Client: Which surface of the target, a Zn(2)-C6 fungal-type domain-containing protein from Pleosporales, does this minibinder cover?

The target: MPKDSGNRKPRGPRKQSSSDERRDRVRRVREQGLEMTFRCGRCEEKNLRCFVDTASGRCAGCISVHVECSLFVPEEEWEKVEGEERAKRLELARAEESVARAKRELLELEGRKQEFARRDLAVLKVQDQAQESEGSSQQSP

The starting binder: SLEEARARREKLIRKMNALMERLKRLIAEGKATPQDKRDIEKHMAEAKKLMAEIKKLGDKAAKEVKMLTIVMNQLRLLERRVLQ

In silico complex, binder last:
């Protein structure tokens, strides 16, 4: 073969670094990705539009900073949280009922105490009237 | 065959994207009517069926399962907004 001292294969296109690949992916997702109606937590906090990358399931913003994206919540995790919420709501309802019952019972007890006080006062009035009658009549037994 | 599996996956992805567009429309319209609730329930059922079908494609459908999970979560959030 004829020599070719530079007959090394021409270098192919420069190999992209991981940063270059991430930057290109972020651009593609912002231009072509599906915009989420309900943004991930990071996008909502920062008031950014949330475009999801179909391949990774992360939004462009989360890809750009290399963090986990809250858009993906596994079905099992969602069902677990919903079950825990239902249990807590039932717990709360039962607690509210118990508080209401206790308040009603306290009102009933206060009423009973007031009735006892009225009875005691009436007894004292009868005793005062009887003593006045005894003091008026010079009596003695 | 691989060609049949790829065709089925592409069809399921197209259905998934159509659901996402319907979701966007429902939110953009801002409706909170009983019809909106029925629409959300219909789309949730459709998403669950797609999820089951995509899972049958095995580990090569992992991205599609993840994306459809995101769609279902969007629909759940939409349902919560409509009911609130």

Consultant: Mainly through its third helix, it covers target loops bearing Phe38, Val52 and Phe72, and a helix bearing Trp78 and several glutamates. All structures and binding outcomes here are predictions, with no affinity measurements behind them.

Client: What does R76Q do? Binder Arg76 forms a salt bridge with target Glu75 and lies against Trp78.

Consultant: Predicted affinity is about level, so the start remains the working design. Gln76 packs against Trp78 and hydrogen-bonds to it, while binder Lys55 pairs with Glu75, perhaps compensating.

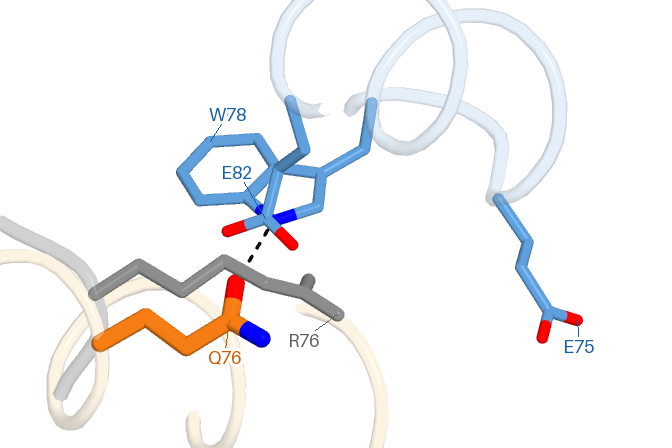
R76Q near target Glu75, Trp78 and Glu82, with the old side chain gray, the new one orange and target residues blue. Throughout, dashed lines are the polar contacts of just the one model drawn; the text follows the consensus of the predictions, so the two can differ.

Client: And E21P, E46N and K56E together? None of those binder residues steadily touches the target.

Consultant: That variant is inferior by the score, and its placement is uncertain. Proline may disrupt the first helix, but its effect cannot be separated from the others.

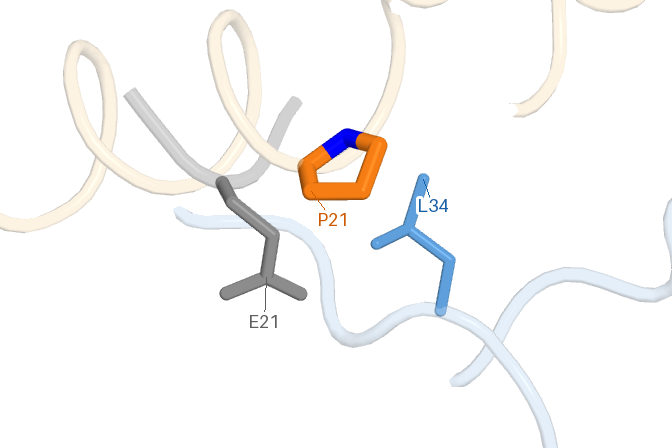
E21P with target Leu34.

Client: Binder Met67 rests on target Val52 and Thr54. How does M67L fare?

Consultant: The score hardly moves, and methionine stays. Leu67 reaches only Thr54, so a shorter nonpolar side chain seems adequate.

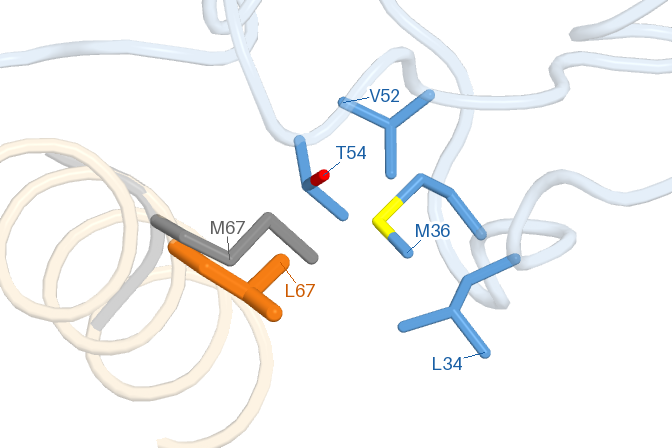
M67L among target Leu34, Met36, Val52 and Thr54.

Client: What about Q74L? Binder Gln74 contacts target Met36 and Phe38 and hydrogen-bonds to the backbone of Thr37 and Phe38.

Consultant: Predicted affinity is far lower, and no reliable pose emerges. Leucine's side chain cannot hydrogen-bond, so it probably leaves that backbone without a partner.

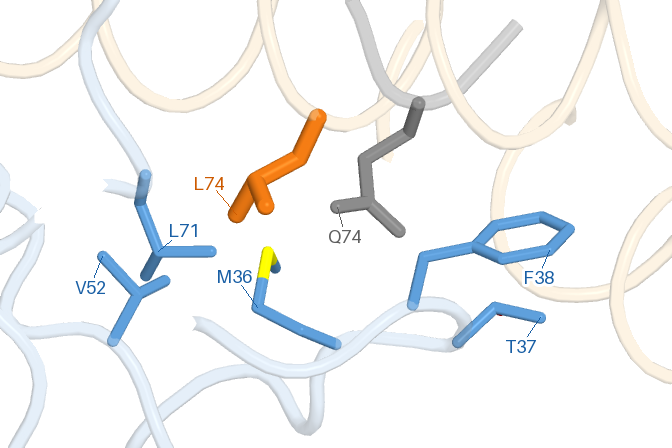
Q74L beside target Met36, Thr37, Phe38, Val52 and Leu71.

Client: Take M20E, R76K and L77F. Binder Met20 touches target Leu34, Arg76 meets Glu75 and Trp78, and Leu77 lies against Phe38 and Trp78.

Consultant: By the score this is far inferior, with no dependable binding arrangement. Charge beside Leu34 or crowding between the aromatic rings could contribute, though neither is isolated.

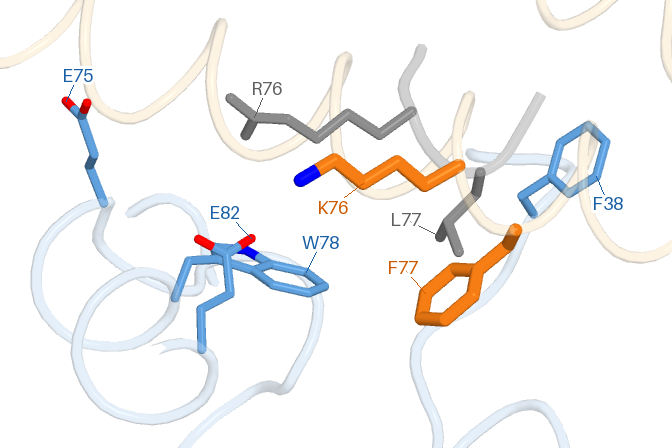
R76K and L77F with target Phe38, Glu75, Trp78 and Glu82.

Client: How about I70L, N73A and R80Y? Binder Ile70 sits on target Gly57, Leu71 and Phe72; Asn73 touches Trp78 and hydrogen-bonds to Val73's backbone; Arg80 pairs with Glu85 but lies near the target's positive Arg89.

Consultant: Predicted affinity is lower, and the pose is unresolved. The substitutions reshape a nonpolar contact and remove an amide and a charge; any of these might be responsible.

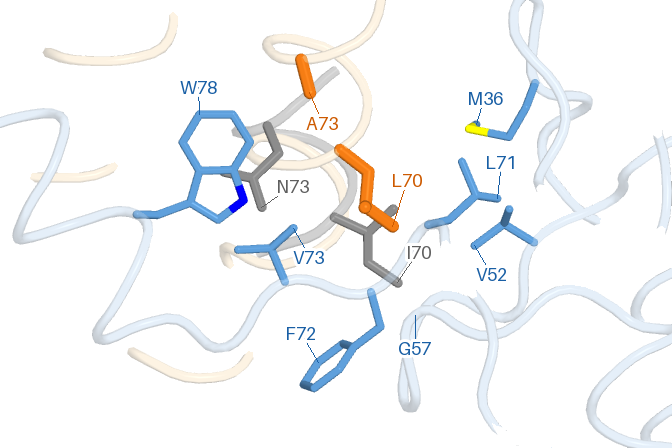
I70L and N73A near target Met36, Val52, Gly57, Leu71, Phe72, Val73 and Trp78.

Client: And L77A alone, where the binder's leucine meets target Phe38 and Trp78?

Consultant: It is inferior by the score and cannot be placed reliably. Reduced packing may matter in this particular design, though one substitution cannot establish a general size requirement.

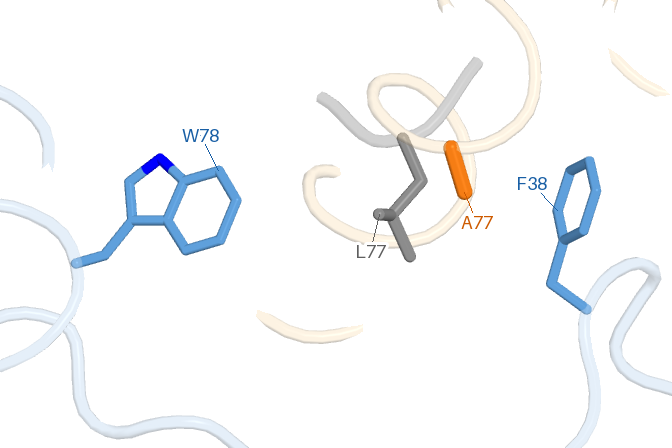
L77A beside target Phe38 and Trp78.

Client: What does M67E do at the binder's contact with target Val52 and Thr54?

Consultant: It gives lower predicted affinity and an uncertain pose, so the start is still the working design. Since leucine is tolerated, the likely cost is shielding a charge from water against a largely nonpolar patch.

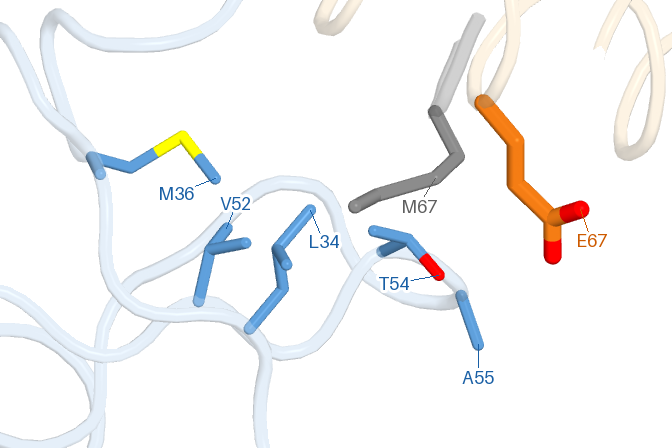
M67E among target Leu34, Met36, Val52, Thr54 and Ala55.

Client: Consider K24R, K42M and A62G. Binder Lys24 touches target Leu34, while Lys42 and Ala62 have no steady contact.

Consultant: This variant is far superior by the score and becomes the working design. Arg24 only grazes target Thr37, and neither Met42 nor Gly62 holds a contact. The contacts don't explain the gain, and no single substitution can be credited.

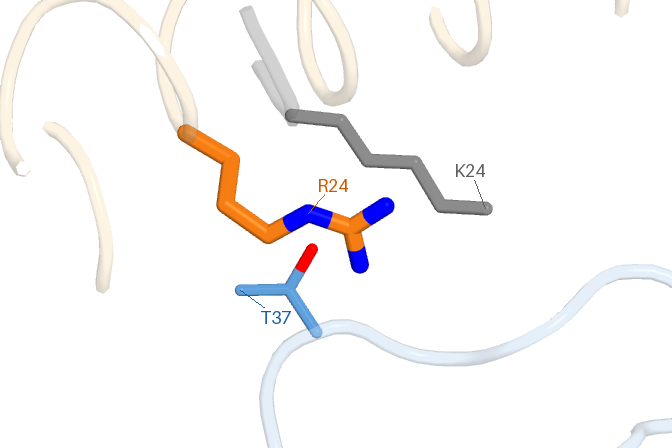
K24R with target Thr37.

Client: What about E46N by itself? Binder Glu46 makes no lasting target contact.

Consultant: Predicted affinity is lower than the working design's. Asn46 makes none either, so the cause may be internal: asparagine suits helices poorly and could unsettle the second one.

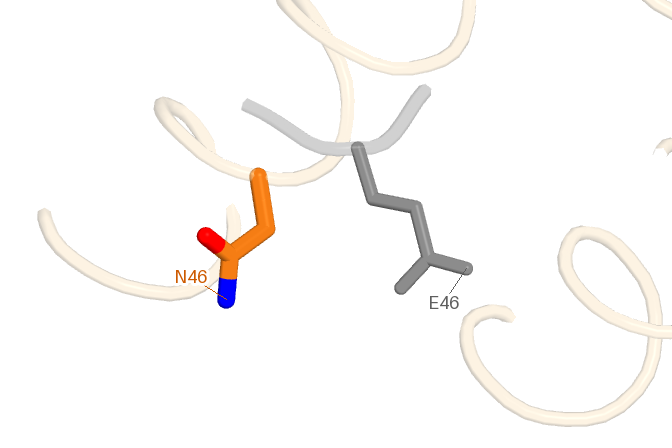
E46N, with no target residue close enough to draw.

Client: And E46N with K48E and M72L? Binder Glu46 has no steady partner, and Lys48 and Met72 just brush target Glu75.

Consultant: The combination is far inferior by the score. None of the new residues holds a contact. Binder Lys66 loses target Ser56 and Gly57, and Asn73 its backbone hydrogen bond, although Leu78 gains target Thr37. Asn46 probably contributes, and Glu48 might repel the acidic target helix.

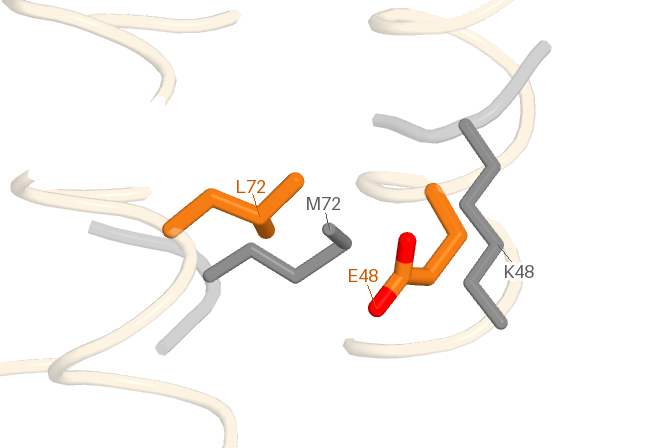
K48E and M72L, with no target residue close enough to draw.

Client: What happens with T33S? Binder Thr33 sits in a loop, without steady target contact.

Consultant: Predicted affinity is far higher, making this the working design. Ser33 has no steady contact either, but binder Lys15 gains salt bridges to target Glu75 and Glu79, and Asp39 hydrogen-bonds to Thr37. Binder Lys66 loses its packing on Gly57, and Asn73 its backbone hydrogen bond. The loop may let the helices settle differently.

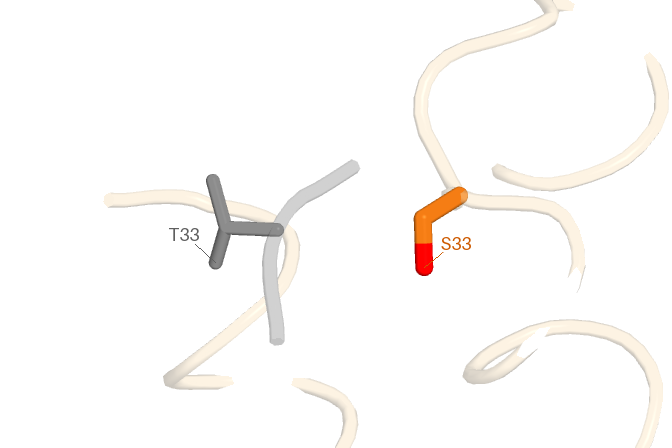
T33S, with no target residue close enough to draw.

Client: Binder Leu77 still lies against target Phe38 and Trp78. How does L77G compare?

Consultant: The score is essentially unchanged, and leucine stays. Gly77 scarcely reaches Phe38, and binder Arg80 loses its salt bridge to Glu85. Given alanine's earlier cost, perhaps the added contacts elsewhere make this position less critical.

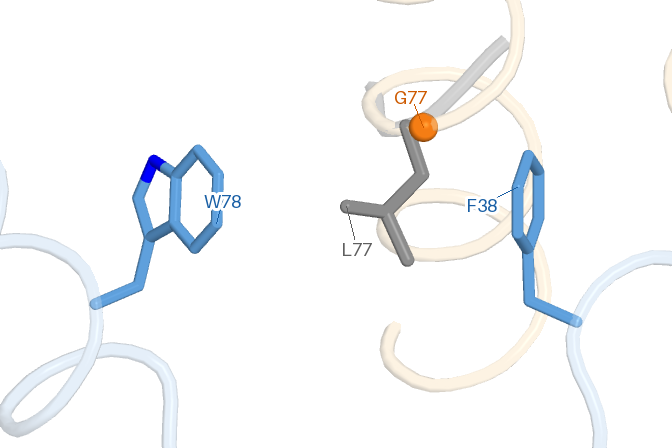
L77G beside target Phe38 and Trp78.

Client: What of K15Q, R76E and R80V? Binder Lys15 pairs with target Glu75 and Glu79, Arg76 with Glu75 while touching Trp78, and Arg80 with Glu85.

Consultant: Far lower predicted affinity results, without a trustworthy pose. Removing positive charges and adding a negative one probably spoils the match to the acidic helix, though individual shares are unknown.

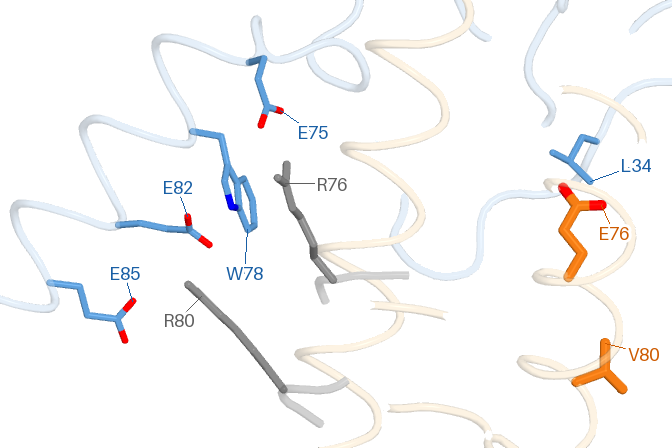
R76E and R80V with target Leu34, Glu75, Trp78, Glu82 and Glu85.

Client: And E46M, K49I and N73Q? Binder Glu46 now touches target Leu34, Lys49 has no steady partner, and Asn73 rests on Trp78.

Consultant: Predicted affinity is comparable, so these are not carried forward. Met46 keeps Leu34, Gln73 keeps Trp78, and Ile49 holds no contact. Methionine, like glutamate, suits a helix, which may explain its tolerance.

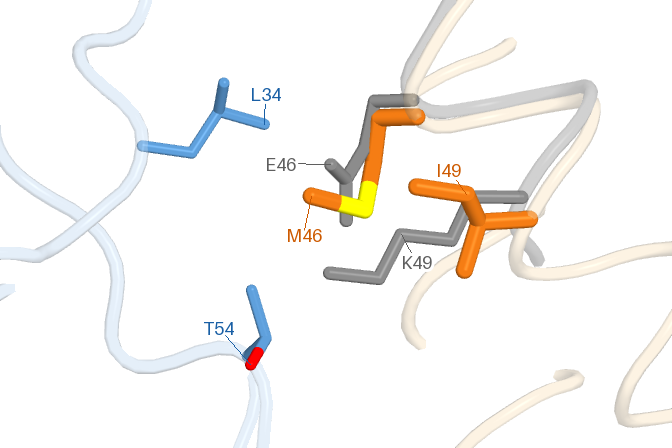
E46M and K49I near target Leu34 and Thr54.

Client: How do E46S, I70E and R80Y fare? Binder Glu46 meets target Leu34, Ile70 covers Gly57, Leu71 and Phe72, and Arg80 pairs with Glu85.

Consultant: The variant is far inferior by the score, its position on the target unclear. Burying Glu70 against nonpolar residues is a plausible cause, but the other substitutions may contribute.

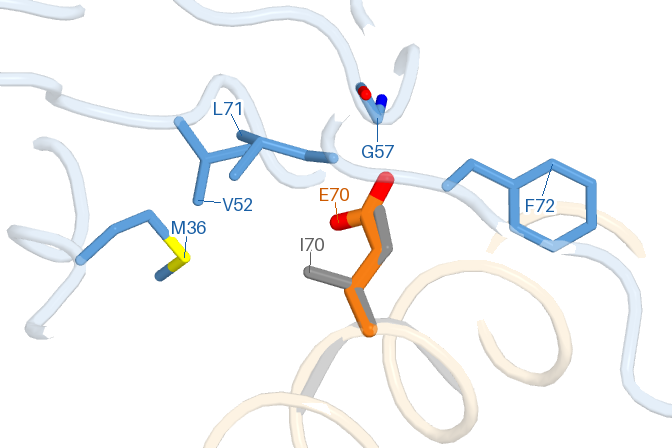
I70E among target Met36, Val52, Gly57, Leu71 and Phe72.

Client: What about L77M, at the binder's contact with target Phe38 and Trp78?

Consultant: It roughly ties on the score, and leucine is retained. Met77 touches only Phe38, and binder Lys63 loses target Ala55. As with glycine, this design appears tolerant here.

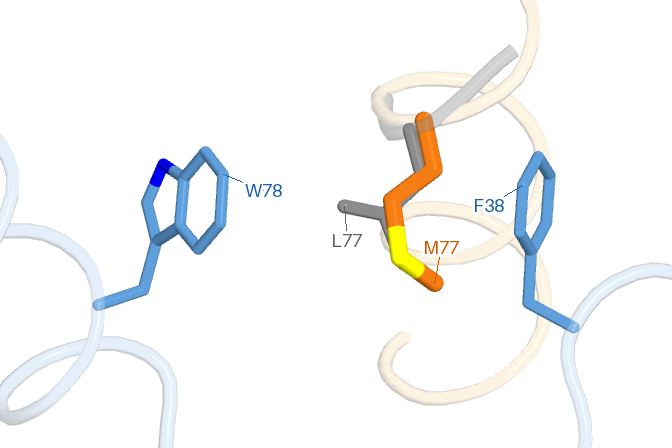
L77M beside target Phe38 and Trp78.

Client: Which design is best overall?

Consultant: The one carrying K24R, K42M, A62G and T33S. Its predicted affinity is far higher than the start's, and its interface is confidently modelled.

Its sequence: SLEEARARREKLIRKMNALMERLRRLIAEGKASPQDKRDIEMHMAEAKKLMAEIKKLGDKAGKEVKMLTIVMNQLRLLERRVLQ

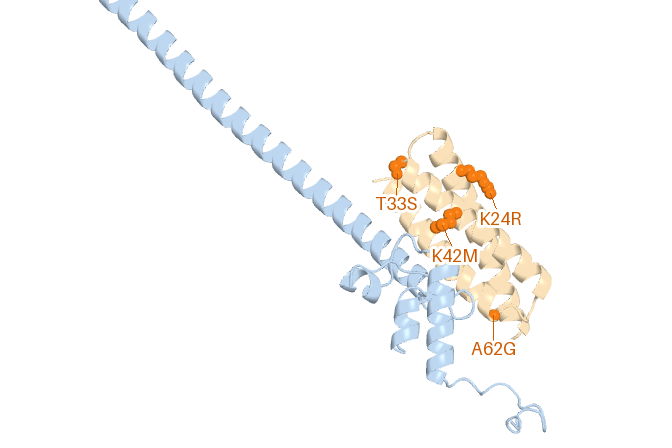
The final complex, target pale blue and binder pale orange, with side chains that differ from the start as orange spheres.

Client: So what does this target want from a binder?

Consultant: The predictions favor a helix that pairs nonpolar packing with a precisely placed amide. Binder Gln74 supplies that amide to the backbone of target Thr37 and Phe38, and leucine is a poor replacement. Position 67 suits methionine or leucine against the Val52 and Thr54 patch. Ile70 covers Leu71 and Phe72, although it is never varied alone. Leu77 meets Phe38 and Trp78 but is replaceable in the final design.

Positive charge appears to suit the target's Glu75, Glu79 and Glu85, supplied by binder Lys11, Lys15, Arg76 and Arg80, though the starting design tolerates glutamine at 76. On the binder's second helix, Met42, His43 and Glu46 rest on target Leu34, while Asp39 and His43 hydrogen-bond to Thr37. Serine is favored over threonine at loop position 33, apparently indirectly.

The predictions argue against glutamate at binder position 67, asparagine at 46 and losing the amide at 74. Less certainly, because those substitutions come in groups, they also discourage charge at 70 and stripping the positive residues that face the acidic helix.